# Editing a nanobody against a VRR-NUC domain protein

The target is a VRR-NUC domain-containing protein from Acidaminococcaceae. Its site is a surface of helices and loops, mixing hydrophobic and charged side chains.

Target sequence: MNKKDFLVTSGAMRSRKGNPETDIQNSVRDLLRADGWFVIRHQQGMGAHKGLSDLTALKDGETIYVEIKTPKGRLSEWQEIFKHDIEAHGGRYIVCRSVEDIYPVLTSISRLF

Starting nanobody: EVKLVESGGGLVQPGGSLRLSCAASGSISTFLIMGWYRQTPGKQRDLVADIEYGGSTEYGDSVKGRFTISRDNTKNTVYLQMNSLKPEDTAVYYCYGLSVRGRDYWGQGTQVTVSS

Co-folded model of the target and the binder:
Amino acid sequence: MNKKDFLVTSGAMRSRKGNPETDIQNSVRDLLRADGWFVIRHQQGMGAHKGLSDLTALKDGETIYVEIKTPKGRLSEWQEIFKHDIEAHGGRYIVCRSVEDIYPVLTSISRLF
Amino acid sequence: EVKLVESGGGLVQPGGSLRLSCAASGSISTFLIMGWYRQTPGKQRDLVADIEYGGSTEYGDSVKGRFTISRDNTKNTVYLQMNSLKPEDTAVYYCYGLSVRGRDYWGQGTQVTVSS
Repeated sequence: MNKKDFLVTSGAMRSRKGNPETDIQNSVRDLLRADGWFVIRHQQGMGAHKGLSDLTALKDGETIYVEIKTPKGRLSEWQEIFKHDIEAHGGRYIVCRSVEDIYPVLTSISRLF
Repeated sequence: EVKLVESGGGLVQPGGSLRLSCAASGSISTFLIMGWYRQTPGKQRDLVADIEYGGSTEYGDSVKGRFTISRDNTKNTVYLQMNSLKPEDTAVYYCYGLSVRGRDYWGQGTQVTVSS
């Protein structure tokens, strides 16, 4: 993403607060980091893999791909293809429509199972 | 080492209000859940209220509508606003935290006394 695209998007957003996807993404990232995951936030743009998730997180050799959506948001066709390809290759793909959707991968919750 | 430090307890008349605060100090631990429990002598600790990182709350039945829990994730601090206090709210109030890595943390407790 170039600076011009960022400025146009963020300029409008500075006068409006409460972007639900941005708020959910920040919380998910913070929780993953606190649980010891190395988190990469992907920028979408020309040359990026079509359907690439918003986040990739790595911990102890495990990689997860995390897509952030609003509560009623749907995966695009390219995101569905990406999800399928990740899962077909043994990868883990998680869609978060709320902060709670990331809880199953946190150490605190995994101890319940 | 992470420590939970309570403040805001004390003596108050029935119908009064108190605001409890609990701040996490020490390491950079993040809490999935922060909350408050209370205990009277000879009884188990009972849930007063808890709040998840994402803002979802739970309240004990006897405090619903009177108490409000909130948190500030940037300060690792949880607050309990206690309104319309009754003598039966008299107890030691303990701050609780569940870290995202699964460790439980308890504060030392702060006395709340509601006396007519």

Numbering runs sequentially along each chain. Every structure and binding effect here is a computed prediction and may be mistaken. Each variant is compared with the parent sequence, the best design up to that point.

## Val30, Thr53, Thr101 and Leu102

The nanobody takes valine in place of Thr30, threonine in place of both Tyr53 and Arg101, and leucine in place of Gly102. It ranks lower and is dropped.

In the parent, Thr30 touches target Ala34, Tyr53 hydrogen-bonds to target Asp30, Arg101 rests against target Asp35, and Gly102's backbone bonds to target Arg111. The variant has no reliable pose, and no single edit can be blamed.

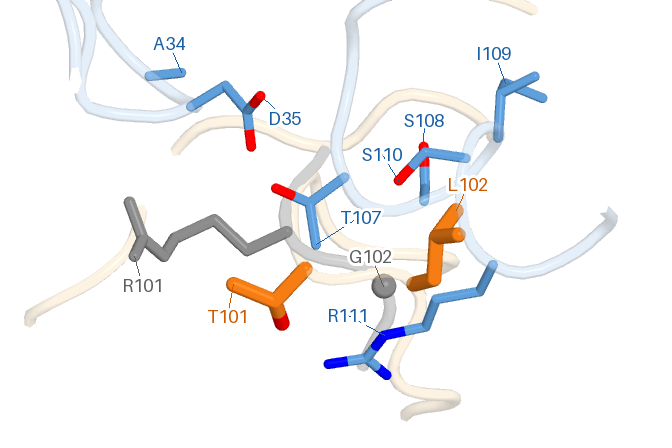
Thr101 and Leu102 overlaid on the parent's pose near target Asp35 and Arg111, with old side chains gray, new ones orange and target residues blue. Dashes in these pictures mark polar contacts in a single prediction; the discussion ignores those that don't recur across predictions.

## Ile32

With isoleucine in place of Leu32 in CDR1, the variant ranks higher and becomes the parent sequence.

Leucine lies against target Tyr103, Leu106 and Ile109. Isoleucine keeps Tyr103 and reaches Leu31 and Leu112 instead, while nanobody Asp104 gains a salt bridge to target Arg111. Branching nearer the backbone may suit this hydrophobic patch.

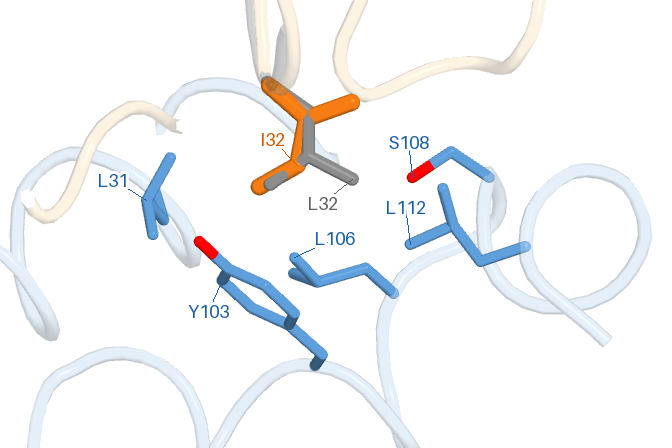
Ile32 and the overlaid Leu32 beside target Leu31, Tyr103 and Leu112.

## Asp52, Lys56, Arg58 and Phe98

This variant has aspartate in place of Glu52, lysine in place of Ser56, arginine in place of Glu58 and phenylalanine in place of Leu98. It ranks higher, and all four carry forward.

Asp52 keeps a hydrogen bond to target Tyr103 and adds contact with Phe6. Where serine hydrogen-bonds to target Glu100, Lys56 forms a salt bridge and also bonds to the backbone of target Phe6, Leu7 and Thr9. Arg58 settles against target Met1 and Phe6, and Phe98 against target Lys3, Ile109 and Leu112.

The pose shifts, bringing nanobody Ile33 onto the target's first helix and breaking backbone bonds between nanobody Val100 and target Ser108. The credit belongs to the group.

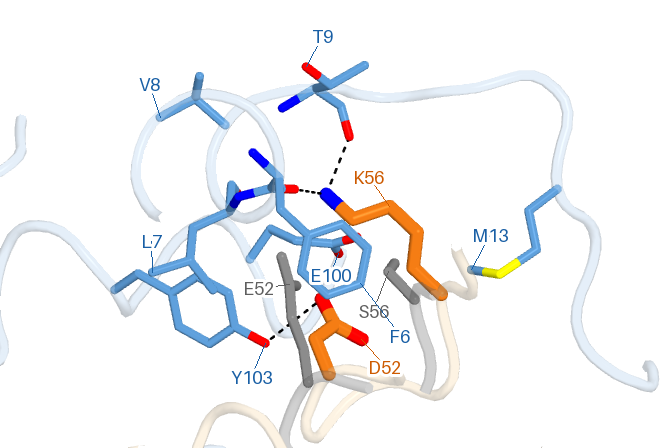
Lys56 and Asp52 among target Phe6, Thr9, Glu100 and Tyr103.

## Asp55

Aspartate in place of Gly55 in CDR2 ranks higher, giving a new parent sequence.

Like glycine, it only grazes the target loop around Met13. Nanobody Tyr53, however, gains contact with target Val99 and a backbone hydrogen bond to Tyr103. The benefit may come from reseating CDR2, or from a negative charge near target Arg14 and Arg16.

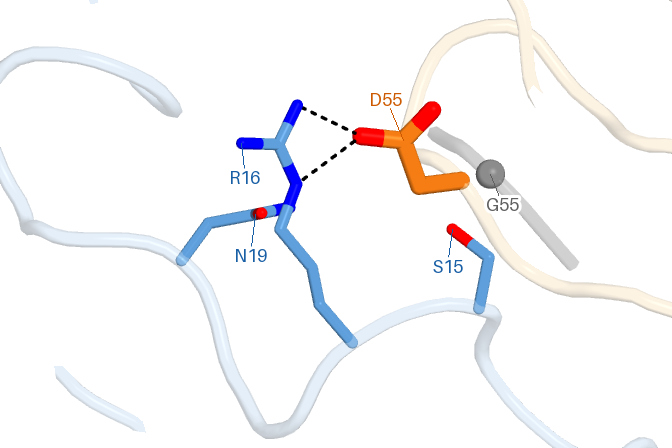
Asp55 near target Ser15, Arg16 and Asn19.

## Ile50

Isoleucine in place of Asp50 ranks about level with the parent and is not kept.

Both side chains touch target Phe6, and isoleucine adds Met1. Nanobody Ile32 meanwhile trades target Ile109 for Leu7. Extra hydrophobic surface here brings no evident advantage.

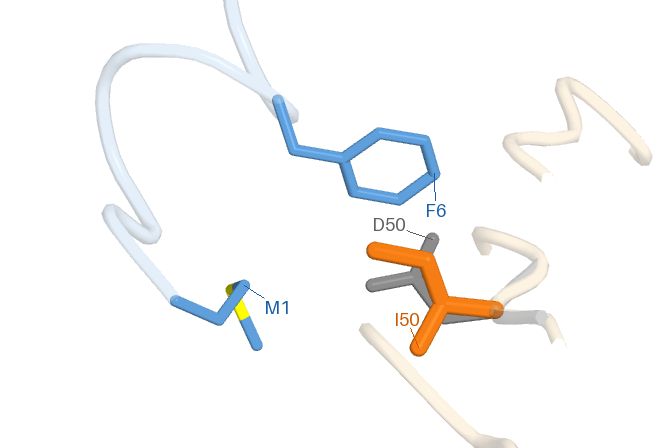
Ile50 beside target Met1 and Phe6.

## Trp101

With tryptophan in place of Arg101 in CDR3, the design ranks far lower.

Arginine only brushes target Ala34 and Ser108, yet its replacement leaves no dependable pose. Those light contacts do not explain the drop, though losing a positive charge near target Asp35 might contribute.

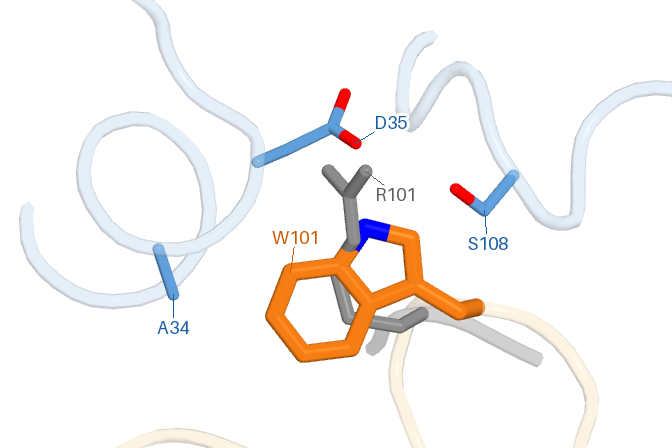
Trp101 overlaid on the parent's pose near target Ala34, Asp35 and Ser108.

## Ile53 and Gln54

A variant with isoleucine in place of Tyr53 and glutamine in place of Gly54 ranks far lower.

Tyr53 spans target Ser27, Asp30, Leu31 and Val99, while Gly54's backbone bonds to target Asn19. The variant's placement is uncertain. Losing the ring or stiffening the turn could each be responsible.

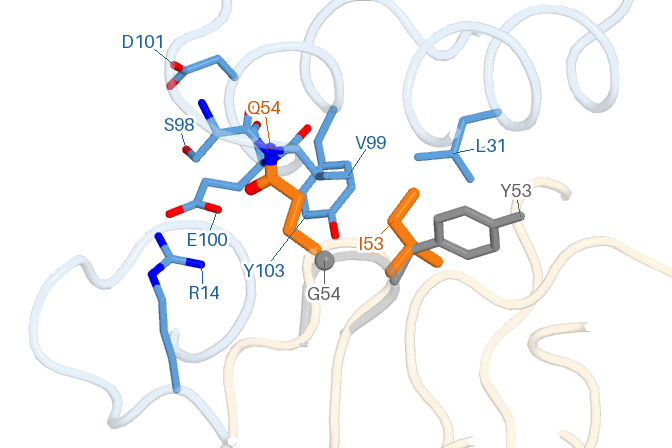
Ile53 and Gln54 overlaid on the parent's pose near target Arg14, Leu31 and Val99.

## Tyr100

Tyrosine in place of Val100 ranks far below the parent.

Valine sits against target Ala34 and Asp35. With tyrosine, no convincing pose emerges, suggesting that a long, rigid ring fits poorly against this helix.

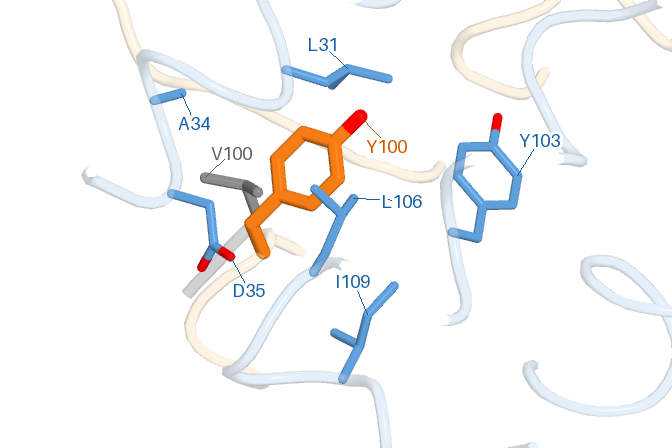
Tyr100 overlaid on the parent's pose near target Leu31, Ala34 and Asp35.

## Met98

Putting methionine in place of Phe98 makes the design rank lower.

Of the ring's target partners, Lys3, Ile109 and Leu112, methionine retains only Lys3. A slim, flexible chain probably covers this patch less well than a broad ring.

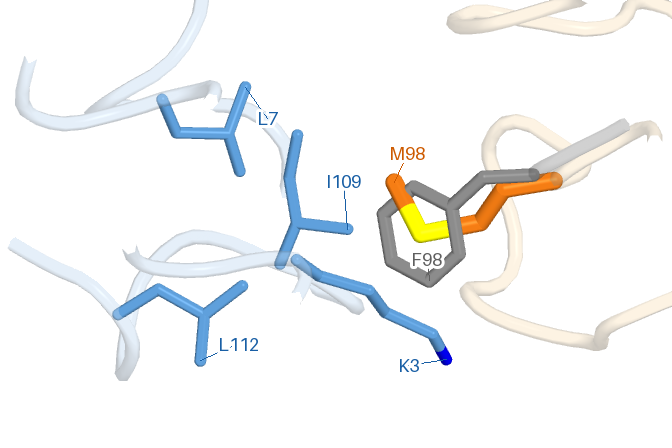
Met98 with target Lys3, Leu7, Ile109 and Leu112.

## Arg59 and Ile100

With arginine in place of Tyr59 and isoleucine in place of Val100, the variant ranks higher and takes over as parent sequence.

Position 59 hardly meets target Met13 either way. Ile100 keeps valine's contacts and extends to target Leu31 and Leu106, making it the likelier contributor, although the edits are not separated. Nanobody Gly54 gains a backbone bond to target Arg14, while Tyr53 lets go of target Asp30.

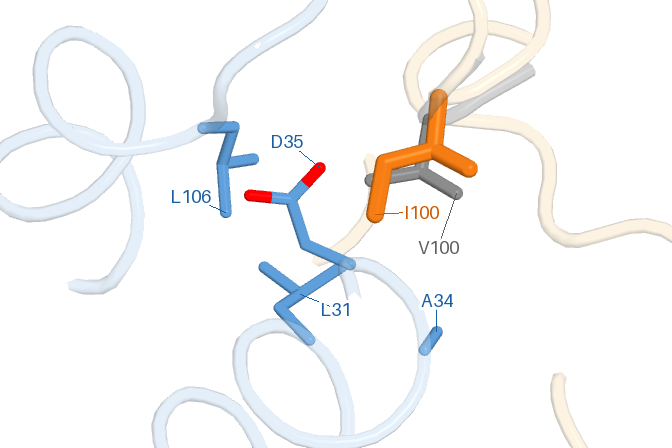
Ile100 against target Leu31, Ala34, Asp35 and Leu106.

## Glu52

Restoring glutamate in place of Asp52 ranks far lower.

Both acids sit near target Glu100 and hydrogen-bond to Tyr103, but glutamate loses the packing against Tyr103 and Phe6. Nanobody Tyr53 and Lys56 lose backbone bonds too. With charge unchanged, the extra length probably unsettles CDR2.

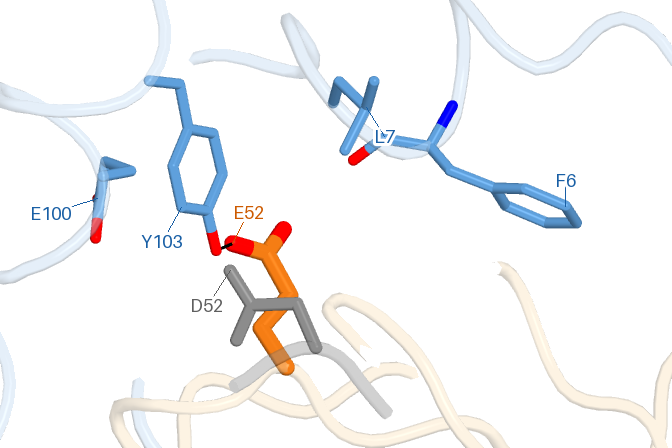
Glu52 near target Phe6, Glu100 and Tyr103.

## Glu52 and Gly55

Glutamate in place of Asp52, together with glycine in place of Asp55, ranks lower.

In the current parent, Asp55 has a backbone bond to target Ser15 and a salt bridge to Arg16, and glycine keeps neither. Glu52 now does lie against target Phe6 and Tyr103. The drop is milder than with glutamate alone, perhaps because a looser loop accommodates the longer acid.

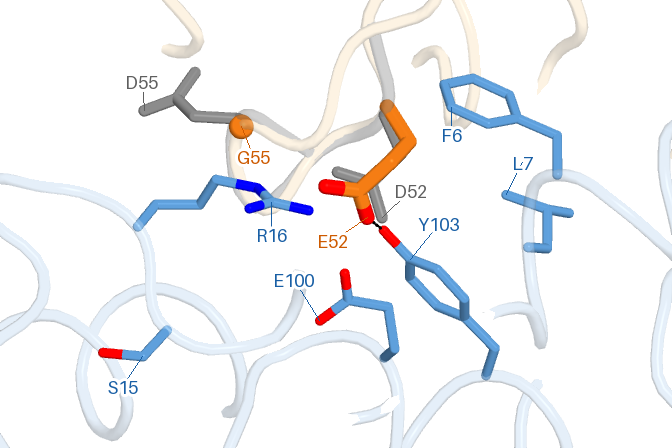
Glu52 and Gly55 with target Phe6, Ser15, Arg16 and Tyr103.

## Ala32 and Thr98

The design ranks far lower with alanine in place of Ile32 and threonine in place of Phe98.

Both edits shrink hydrophobic side chains, one facing target Tyr103 and the other Ile109 and Leu112. No trustworthy pose remains, plausibly because too much packing disappears at once.

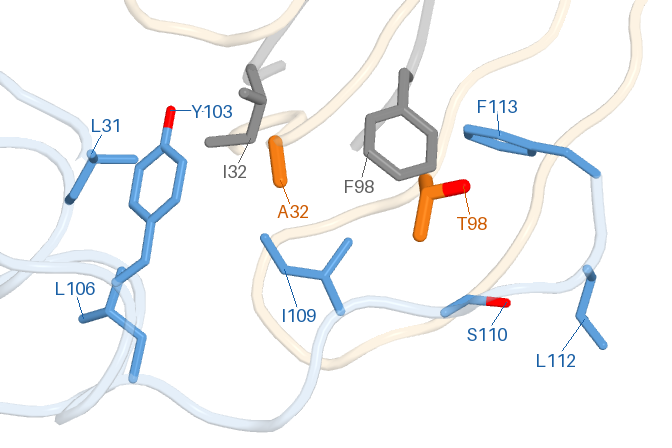
Thr98 and Ala32 overlaid on the parent's pose near target Tyr103, Ile109 and Leu112.

## His98

Histidine in place of Phe98 also ranks far lower.

The smaller, polar ring keeps only target Leu112. The pose shifts, and nanobody Ile33 comes away from target Phe6 and Leu7. This position appears to need hydrophobicity as well as a ring.

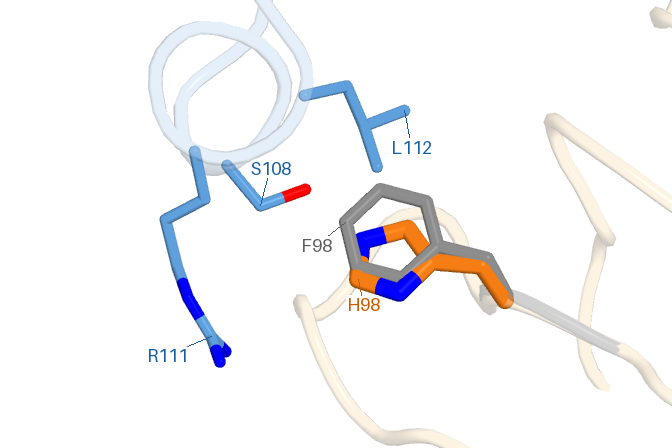
His98 and the overlaid Phe98 near target Ser108, Arg111 and Leu112.

## Arg51, Pro55, Gly58 and Trp98

This variant combines arginine in place of Ile51, proline in place of Asp55, glycine in place of Arg58 and tryptophan in place of Phe98. It ranks lower.

Position 51 stays peripheral. Pro55 keeps the backbone bond to target Ser15 but loses the Arg16 salt bridge, and Gly58 gives up packing on target Met1 and Phe6. Trp98 adds target Leu7 and Ser108 to phenylalanine's contacts, so the CDR2 losses may mask a tolerable edit.

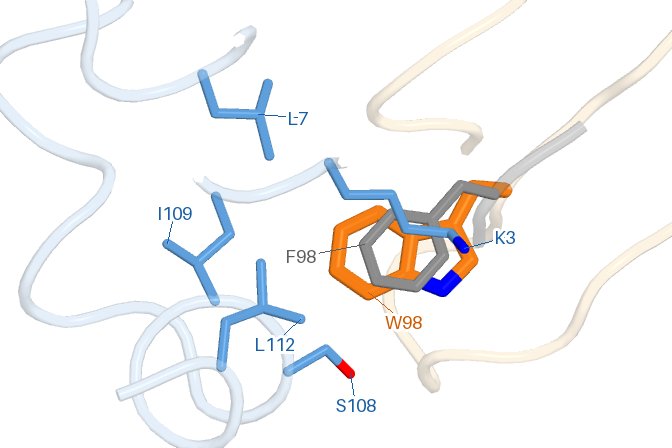
Trp98 among target Lys3, Leu7, Ser108, Ile109 and Leu112.

## Val99

With valine in place of Ser99, the variant ranks far lower.

Serine only skims target Ile109, and valine makes no lasting contact. Yet the pose moves, pulling nanobody Ile33 and Asp50 off target Phe6. The effect is probably indirect, through the shape of CDR3.

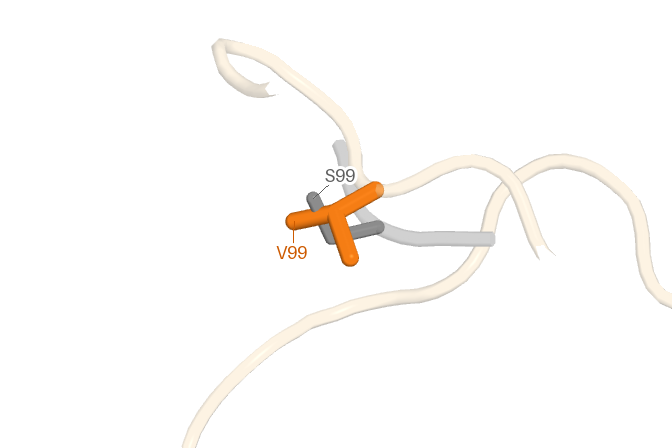
Val99, with no target residue close enough to draw.

## What this target wants

The best design is the variant that introduces Arg59 and Ile100, also carrying Ile32, Asp52, Asp55, Lys56, Arg58 and Phe98. It ranks far higher than the start, with a confidently predicted interface.

Final sequence: EVKLVESGGGLVQPGGSLRLSCAASGSISTFIIMGWYRQTPGKQRDLVADIDYGDKTRRGDSVKGRFTISRDNTKNTVYLQMNSLKPEDTAVYYCYGFSIRGRDYWGQGTQVTVSS

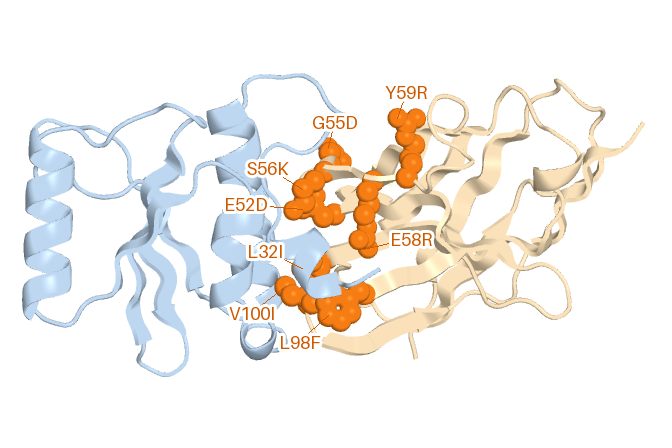
The final complex, target pale blue and nanobody pale orange, with changed side chains as orange spheres.

The predictions favor well-fitted hydrophobic side chains on the nanobody: isoleucine at 32 against target Tyr103, phenylalanine at 98 against target Ile109 and Leu112, and a compact branched residue at 100 against target Ala34. The unedited Ile33 covers target Phe6 and Leu7.

In CDR2, they favor a short acid at 52 bonding to target Tyr103 and aspartate at 55 near target Arg16. Lys56 pairs with target Glu100, Arg58 lies on target Phe6, and Tyr53 and Gly54 help seat the loop, though none of these four is tested alone.

The modelled results argue against glutamate at 52, slimmer or polar residues at 98, valine at 99, tyrosine at 100 and tryptophan at 101. Even positions that scarcely touch the target can decide the predicted pose.